The target is a GFA family protein from Paracoccaceae.

Target sequence: MTDTGCSGGCPCGGVAFEGALESTRVVACHCGQCRASSGHFWASAGLREVRISGETLRWHRSSPGHERGFCGHCGAFLFWRPVGAARVAVSAAAVTSGPALRLDRHIFTADKGAYYEITDPLPCFEGDDTAPGATPWYPAPSSA

Starting antibody Fv, with VH and VL each numbered sequentially: VH: EVTLKESGPALVKPTQTLTLTCTFSGFSSSTSKEGFGWIRQPPGKALEWLANIGRYDYKSYNPSLKNRLTISKDTSKNQVVLTMTNMDPVDTATYYCARIHIFALDVWGQGTMVTVSS VL: DIQMTQSPSSLSASVGDRVTITCLASEDVKDILAWYQQKPGKAPKLLIYAVDRLQSGVPSRFSGSGSGTDYTLTISSLQPEDFATYYCQQHIRQRITFGGGTKVEIK

Predicted structure:
Amino acid sequence: MTDTGCSGGCPCGGVAFEGALESTRVVACHCGQCRASSGHFWASAGLREVRISGETLRWHRSSPGHERGFCGHCGAFLFWRPVGAARVAVSAAAVTSGPALRLDRHIFTADKGAYYEITDPLPCFEGDDTAPGATPWYPAPSSA
Amino acid sequence: EVTLKESGPALVKPTQTLTLTCTFSGFSSSTSKEGFGWIRQPPGKALEWLANIGRYDYKSYNPSLKNRLTISKDTSKNQVVLTMTNMDPVDTATYYCARIHIFALDVWGQGTMVTVSS
Amino acid sequence: DIQMTQSPSSLSASVGDRVTITCLASEDVKDILAWYQQKPGKAPKLLIYAVDRLQSGVPSRFSGSGSGTDYTLTISSLQPEDFATYYCQQHIRQRITFGGGTKVEIK
Repeated sequence: MTDTGCSGGCPCGGVAFEGALESTRVVACHCGQCRASSGHFWASAGLREVRISGETLRWHRSSPGHERGFCGHCGAFLFWRPVGAARVAVSAAAVTSGPALRLDRHIFTADKGAYYEITDPLPCFEGDDTAPGATPWYPAPSSA
Repeated sequence: EVTLKESGPALVKPTQTLTLTCTFSGFSSSTSKEGFGWIRQPPGKALEWLANIGRYDYKSYNPSLKNRLTISKDTSKNQVVLTMTNMDPVDTATYYCARIHIFALDVWGQGTMVTVSS
Repeated sequence: DIQMTQSPSSLSASVGDRVTITCLASEDVKDILAWYQQKPGKAPKLLIYAVDRLQSGVPSRFSGSGSGTDYTLTISSLQPEDFATYYCQQHIRQRITFGGGTKVEIK
């Protein structure tokens, strides 16, 4: 069940969004960029049919094909997406209206920070969680 | 379904402090983290924004009135409270509370008429 | 501070007419613009937010457009229940400003 309406925004209210959750299952990403951007693993949910608004919205091109959205007023890191995509990963903590979200799995655990342990019994993937034969959400690795 | 209801005195004397309470109901736990605002409308006149309180108690006030206004939220009581000091007959208006969603006011209370007279 | 100038201040139109109400901001409001309908004795009702997003339950004859400082609410085919006063609203820099209102009378 992935067609679930939700909404939310940053703490200061300068950025807001609405969209349809692809799933209530939250993914914890332990990659270096996610950890650096959020201060810990980044817990996110996929949105489709997303509309993002607000004067303080800023985008940082974090890799050649992907960008991270944040609030320029309060600093909240909110979004990750392929550049120009309608589909976006959103910070689970920023969703304030919609069905209850639940942490489901850990990805990119090969890049986990040394300063913490994963202590829950949830599935861990050393890389992404793309099933064999499925269309990848994540881009092919960059050459640089 | 989220509903909002304003309560407070219908009559206030000049110089007194007005306290208005907005009680919200029909909400999930996430609604207590939503933003709320207060708006007033003098009889026969346009809407005038007074104050907002956002997620995590971020506050903003109409600059022309900000020395007179205080907004707060008590999530344990599902309430947003507006205090306005030094009331004057020109402050006679219907006072509304409303929920903020995507920078707009998507749910409004019925409003409460406040008359300021000696 | 941001001033919102609505025009016209009032109008009369017949059922079936296309009605256009404009809202001029004193500076760019970054597409953070909403429209409200208010009937006599009632609280305002949100019609459109973020310039052109129709609020749930609002008839499709209502539409919004514009950018920068110039915004428009359009009623494509006026109905008897559309008798009301309409307000625009901006919300940048954590402050809300309403337009002065447009009273629509149906004849």

All structures and outcomes here are computed predictions, with nothing measured in a lab.

Candidate 1 changes VH Arg55 to Lys and VL Arg93 to Met. The VH arginine, in CDR-H2, hydrogen-bonds to target Thr96, and the VL arginine, in CDR-L3, makes a backbone hydrogen bond to target Glu55. True or false: these substitutions cost some predicted binding?

Prediction: True, and the loss is large. The complex cannot be modelled reliably, so the cause is unclear. The starting design remains the baseline.

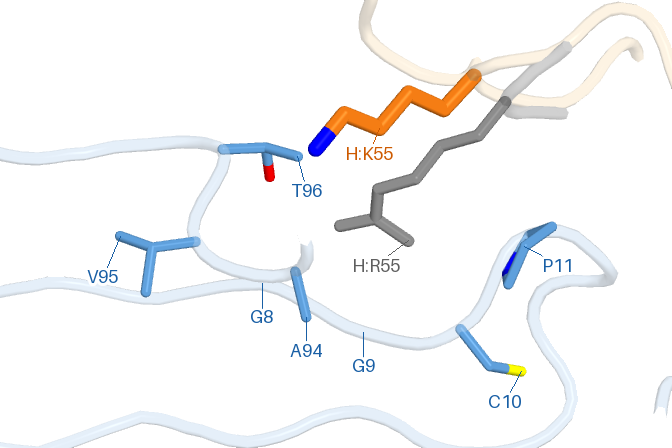
VH Arg55 to Lys is overlaid on the earlier pose, with the old side chain gray, the new one orange and target residues, including Pro11 and Thr96, blue. Here and below, any dashes link polar atoms that lie close in one sampled model; only those that persist from model to model count as bonds in the text.

Candidate 2 changes VH Ile102 to Tyr and VL Arg53 to Glu. The isoleucine, in CDR-H3, rests against target Phe17. The arginine, in CDR-L2, forms a salt bridge with target Glu18 and lies against the like-charged target Arg51. Is this an upgrade or a downgrade?

Prediction: A steep downgrade, with no dependable binding geometry. Glutamate may repel target Glu18, or tyrosine may be too bulky.

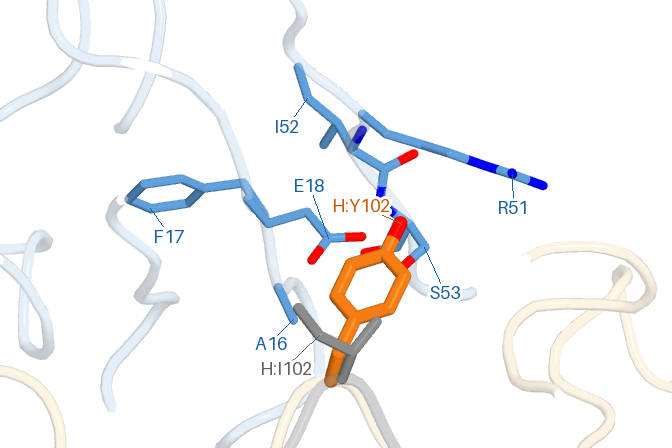
VH Ile102 to Tyr is overlaid on the earlier pose near target Phe17 and Glu18.

Candidate 3 changes only VH Arg55 to Gln, replacing the residue that leans on and hydrogen-bonds to target Thr96. Which verdict describes the expected effect on binding?

Prediction: Improvement. Glutamine only grazes target Thr96, so the old bond appears dispensable, and a shorter, neutral side chain may suit this uncharged patch better. This candidate becomes the baseline.

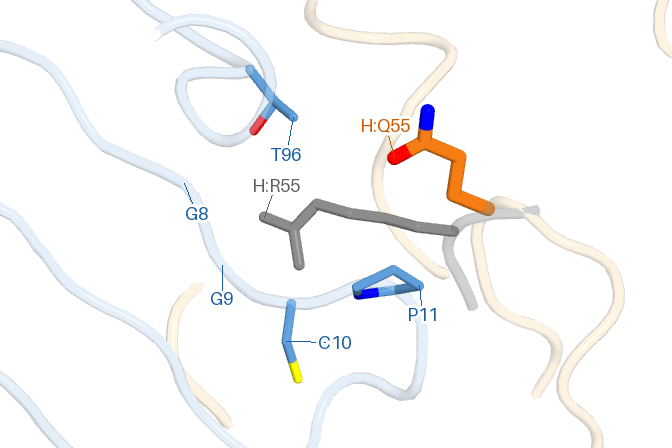
VH Arg55 to Gln is shown with target Cys10, Pro11 and Thr96.

Candidate 4 changes VL Ala50 to Asp in CDR-L2, where the alanine's backbone hydrogen-bonds to target Arg51. Does this undermine what the baseline does well?

Prediction: Yes, severely, and the binder's placement becomes uncertain. Although an acid could pair with target Arg51, it may lack room here or be repelled by target Glu18.

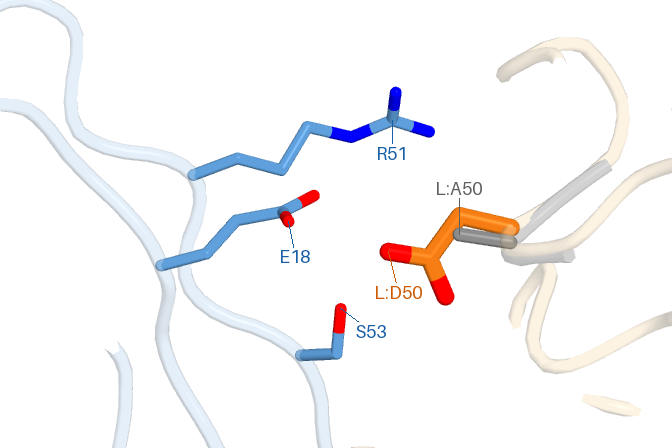
VL Ala50 to Asp is overlaid on the earlier pose near target Glu18, Arg51 and Ser53.

Candidate 5 changes VH Thr31 to Asn, at a CDR-H1 position with no lasting target contact. Is it expected to bind better or worse than the baseline?

Prediction: Neither; about the same. Asparagine makes no lasting contact either, which probably explains the indifference. The baseline keeps threonine.

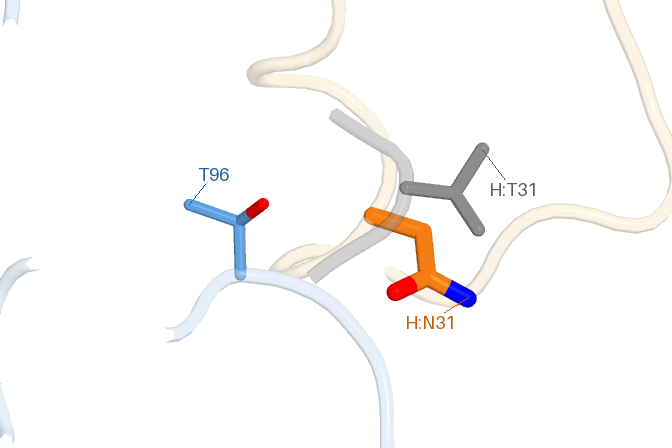
VH Thr31 to Asn is shown with target Thr96.

Candidate 6 changes VH Ile102 to Leu and VL Arg93 to Ser. In the baseline, the isoleucine lightly brushes target Ser7, Ala16, Phe17, Glu18 and Ser53. The arginine lies against target Glu55 and makes a backbone hydrogen bond to it. How would you characterise the outcome?

Prediction: Greatly impaired binding is expected. Leucine settles against target Ala16, Phe17 and Glu18, and VL Lys30 meets target Glu55, but serine hardly reaches that glutamate and loses the bond. This loss may outweigh the added packing, though neither substitution is tested alone.

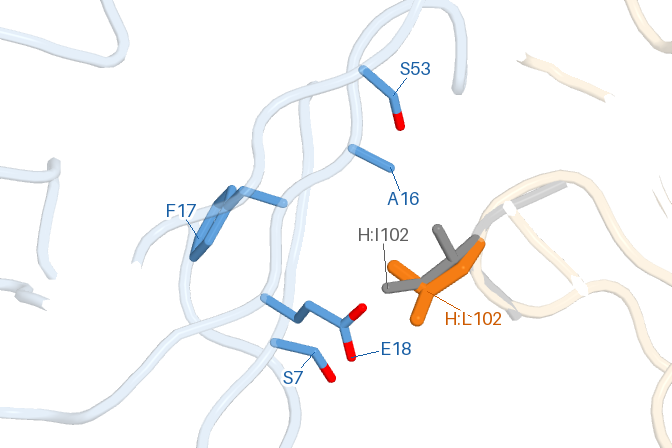
VH Ile102 to Leu is shown with target Ala16, Phe17 and Glu18.

Candidate 7 changes VH Ser30 to Gly and VH Tyr56 to Arg. The serine, in CDR-H1, has no consistent target contact, while the tyrosine, in CDR-H2, sits against target Pro11. True or false: this pair costs predicted binding?

Prediction: True, a great deal. Glycine stays out of contact and arginine still meets target Pro11. VH Gln55 gains a hydrogen bond to target Thr96, and VH Tyr58 trades target Pro11 for target His73. Aromatic rings stack well on proline, so arginine may be a poor substitute, though glycine could also loosen its loop.

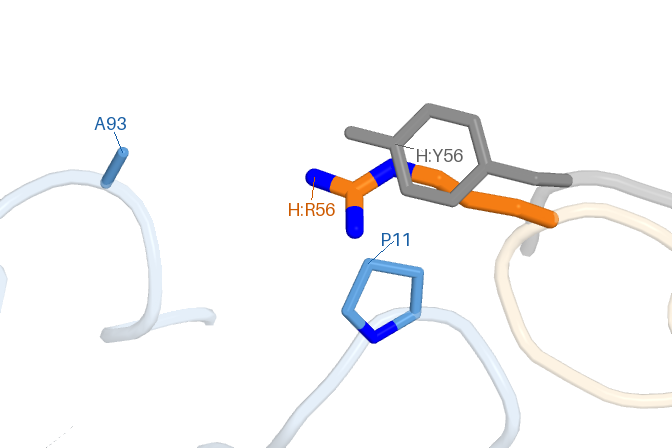
VH Tyr56 to Arg is shown with target Pro11 and Ala93.

Candidate 8 changes VH Tyr58 to Trp and VL Ala50 to Tyr. The original CDR-H2 tyrosine covers target Pro11 and Cys12, and the alanine's backbone bonds to target Arg51. Upgrade or downgrade?

Prediction: A major downgrade, leaving no trustworthy model of the complex. Both substitutions add bulk, so crowding is plausible, and it would also fit the result with aspartate at VL position 50.

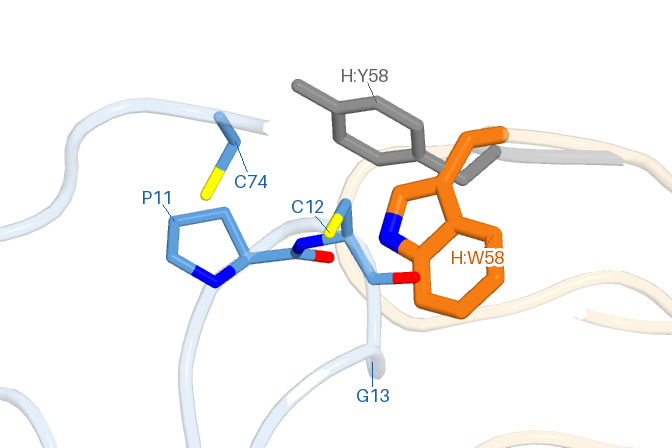
VH Tyr58 to Trp is overlaid on the earlier pose near target Pro11 and Cys12.

Candidate 9 changes VH Tyr56 to Trp and VH Phe103 to Asn. The tyrosine touches target Pro11, and the phenylalanine, in CDR-H3, spreads across target Gly14, Val15, Ala16, Ser53 and Gly54. What happens to modelled binding?

Prediction: Decline. The drop is large, and the new contacts cannot be assigned. Asparagine probably cannot cover these small residues as a flat ring does, but the tryptophan may contribute too.

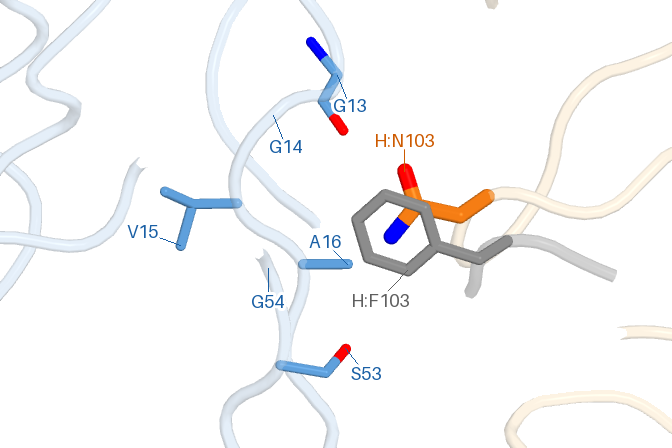
VH Phe103 to Asn is shown with target Gly14, Ala16 and Ser53.

Candidate 10 changes VH Gly35 to Ser in CDR-H1 and VH Gly54 to Tyr in CDR-H2. Neither glycine keeps up any contact with the target. Does the pair undermine the baseline's strengths?

Prediction: No, it builds on them. The tyrosine lies against target Cys12 and Gly13, while the serine has no regular target contact. VH Gln55 now touches target Pro11 and hydrogen-bonds to the backbone of target Cys10, and VH Tyr58 exchanges target Pro11 for target His73. VL Ala50 loses its bond to target Arg51, and VL Arg53 its salt bridge to target Glu18.

Fuller coverage of the target loop likely explains the gain, although an indirect effect of the serine is possible. Both substitutions enter the baseline.

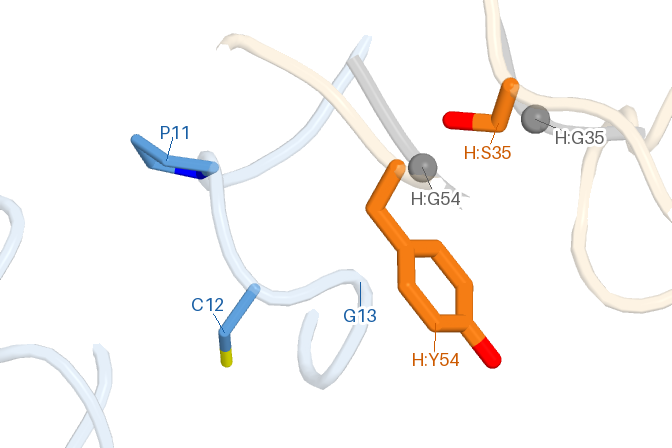
VH Gly54 to Tyr and VH Gly35 to Ser are shown with target Pro11, Cys12 and Gly13.

Candidate 11 changes VH Phe103 to Trp and VL Arg53 to Asp. The phenylalanine covers the patch around target Ala16 and Ser53, and the arginine sits against target Arg51 despite their shared charge. Should predicted binding be better or worse?

Prediction: Far worse, with no settled arrangement of the partners. Tryptophan may overfill the patch, or aspartate may repel target Glu18, as suspected of the acid in candidate 2.

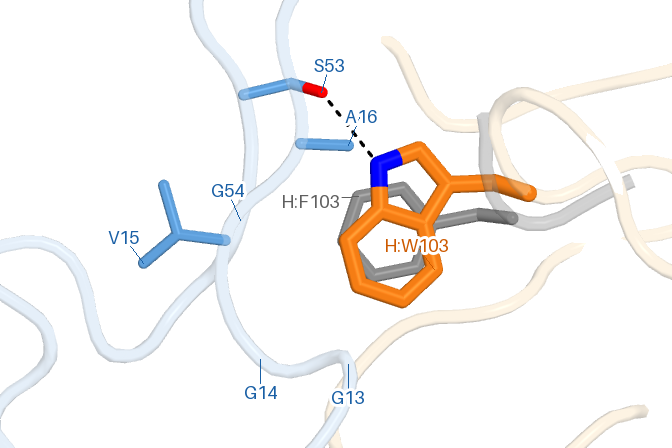
VH Phe103 to Trp is shown with target Val15, Ala16 and Ser53.

Candidate 12 changes VH Tyr54 to Leu and VL Ile32 to Arg. The tyrosine covers target Cys12 and Gly13, and the isoleucine, in CDR-L1, touches target Gly54. How would you characterise the result?

Prediction: Modelled binding is heavily impaired, and the contacts are too uncertain to read. Leucine lacks a flat face to lay on the loop, and a long, charged arginine may fit poorly against target Gly54. Either could be responsible.

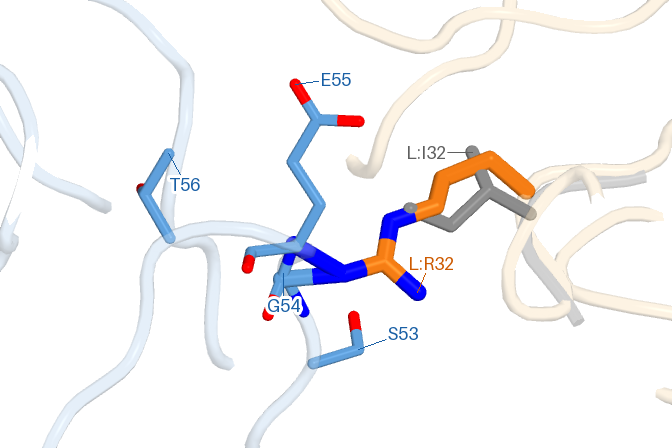
VL Ile32 to Arg is shown with target Gly54 and Glu55.

Candidate 13 changes VH Tyr58 to Val and VL Ile32 to Met. The tyrosine contacts target Cys12 and His73, and the isoleucine contacts target Gly54. True or false: some predicted binding is lost?

Prediction: True. Valine keeps target Cys12 but misses His73, while methionine reaches target Gly54 and Glu55. VL Ala50 and VL Arg53 recover their bonds to target Arg51 and Glu18. The lost reach of the ring is a plausible cause, though the methionine may share the blame.

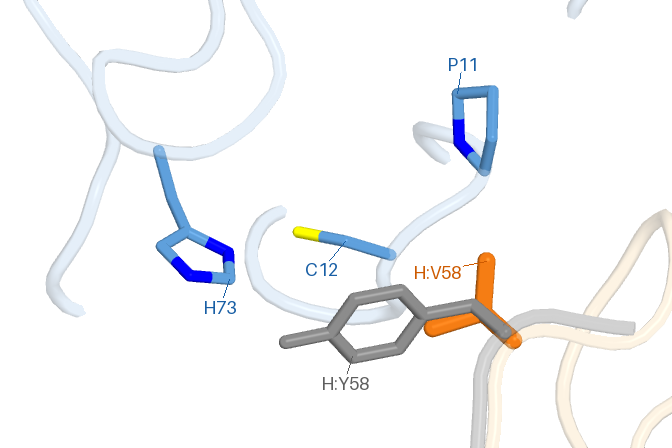
VH Tyr58 to Val is shown with target Pro11, Cys12 and His73.

Candidate 14 changes only VH Phe103 to Thr, replacing the ring over target Gly14, Val15, Ala16, Ser53 and Gly54. Is that an upgrade or a downgrade?

Prediction: A downgrade. Threonine merely skims target Ala16 and Ser53. VL Ile32 gains contact with target Glu55, and the bonds from VL Ala50 and VL Arg53 return, but these apparently cannot make up for the uncovered patch.

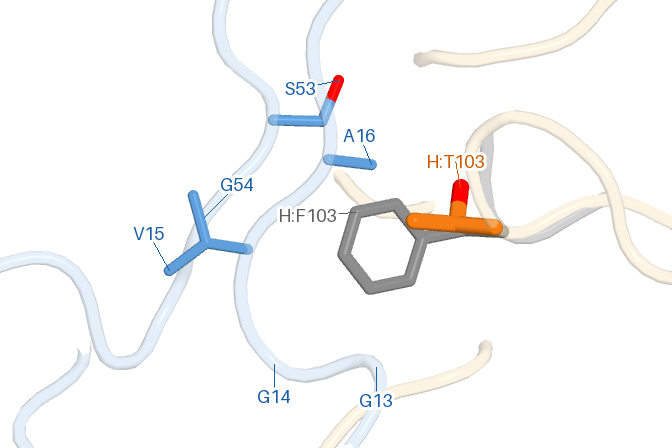
VH Phe103 to Thr is shown with target Gly14, Ala16 and Ser53.

Candidate 15 changes VH His101 to Tyr and VH Phe103 to His, both in CDR-H3. The original histidine only grazes target Ser7, and the phenylalanine spans target Gly14 through Ala16, Ser53 and Gly54. What verdict sums up the expected effect on binding?

Prediction: Improvement. VH Tyr101 rests on target Ser7 and hydrogen-bonds to target Glu18. VH His103 lies against target Ala16 and Ser53, hydrogen-bonding to both the side chain and backbone of that serine. VH Ile102 closes on target Phe17 and VL Ala50 regains its bond to target Arg51, while VL Gln94 loses its bond to the backbone of target Cys12.

Histidine seems to keep useful ring packing while adding polar bonds, but its share cannot be separated from the tyrosine's. Both substitutions are kept.

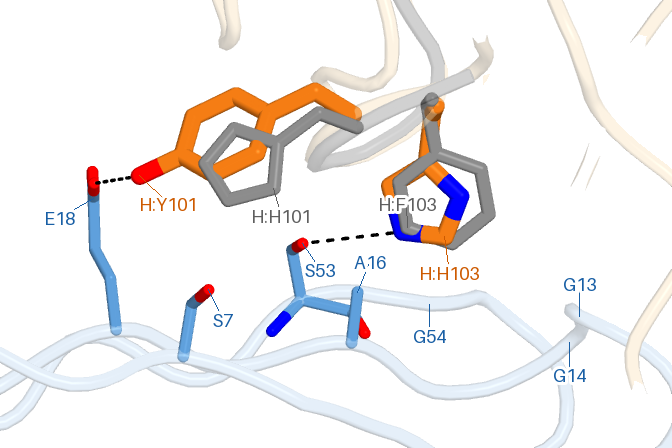
VH Phe103 to His and VH His101 to Tyr are shown with target Ser7, Ala16, Glu18 and Ser53.

Candidate 15 is the best design overall, with a confidently modelled interface and far better predicted binding than the start. Its substitutions are all in VH: Gly35 to Ser, Gly54 to Tyr, Arg55 to Gln, His101 to Tyr and Phe103 to His.

Final sequence: VH: EVTLKESGPALVKPTQTLTLTCTFSGFSSSTSKESFGWIRQPPGKALEWLANIYQYDYKSYNPSLKNRLTISKDTSKNQVVLTMTNMDPVDTATYYCARIYIHALDVWGQGTMVTVSS VL: DIQMTQSPSSLSASVGDRVTITCLASEDVKDILAWYQQKPGKAPKLLIYAVDRLQSGVPSRFSGSGSGTDYTLTISSLQPEDFATYYCQQHIRQRITFGGGTKVEIK

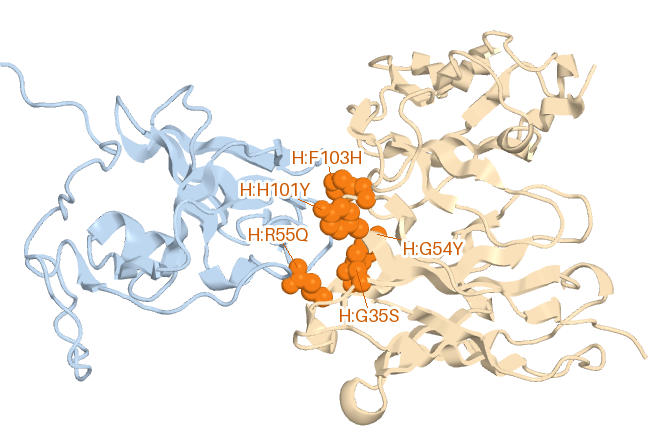
The whole final complex is shown with the target pale blue, the binder pale orange and the side chains that differ from the start as orange spheres.

Against this target, the predictions favor aromatic rings laid over small residues, backed by hydrogen bonds. Around the target loop from Cys10 to Gly13, that means tyrosines at VH positions 54, 56 and 58, with a neutral VH Gln55 bonding to the backbone. For target Ser7, Ala16 through Glu18, and Ser53, they favor VH Tyr101, VH Ile102 and a single ring at VH position 103, preferably histidine alongside that tyrosine.

In VL, they favor keeping the starting residues: Ile32 against target Gly54, small Ala50 and acidic Asp52 at target Arg51, Tyr49 and Arg53 at target Glu18, and Arg93 at target Glu55.

The clearest things to avoid, each tested alone, are aspartate at VL position 50 and threonine at VH position 103. Paired substitutions argue more tentatively against acids at VL position 53, tryptophan at VH positions 56, 58 or 103, and removing the CDR-H2 rings.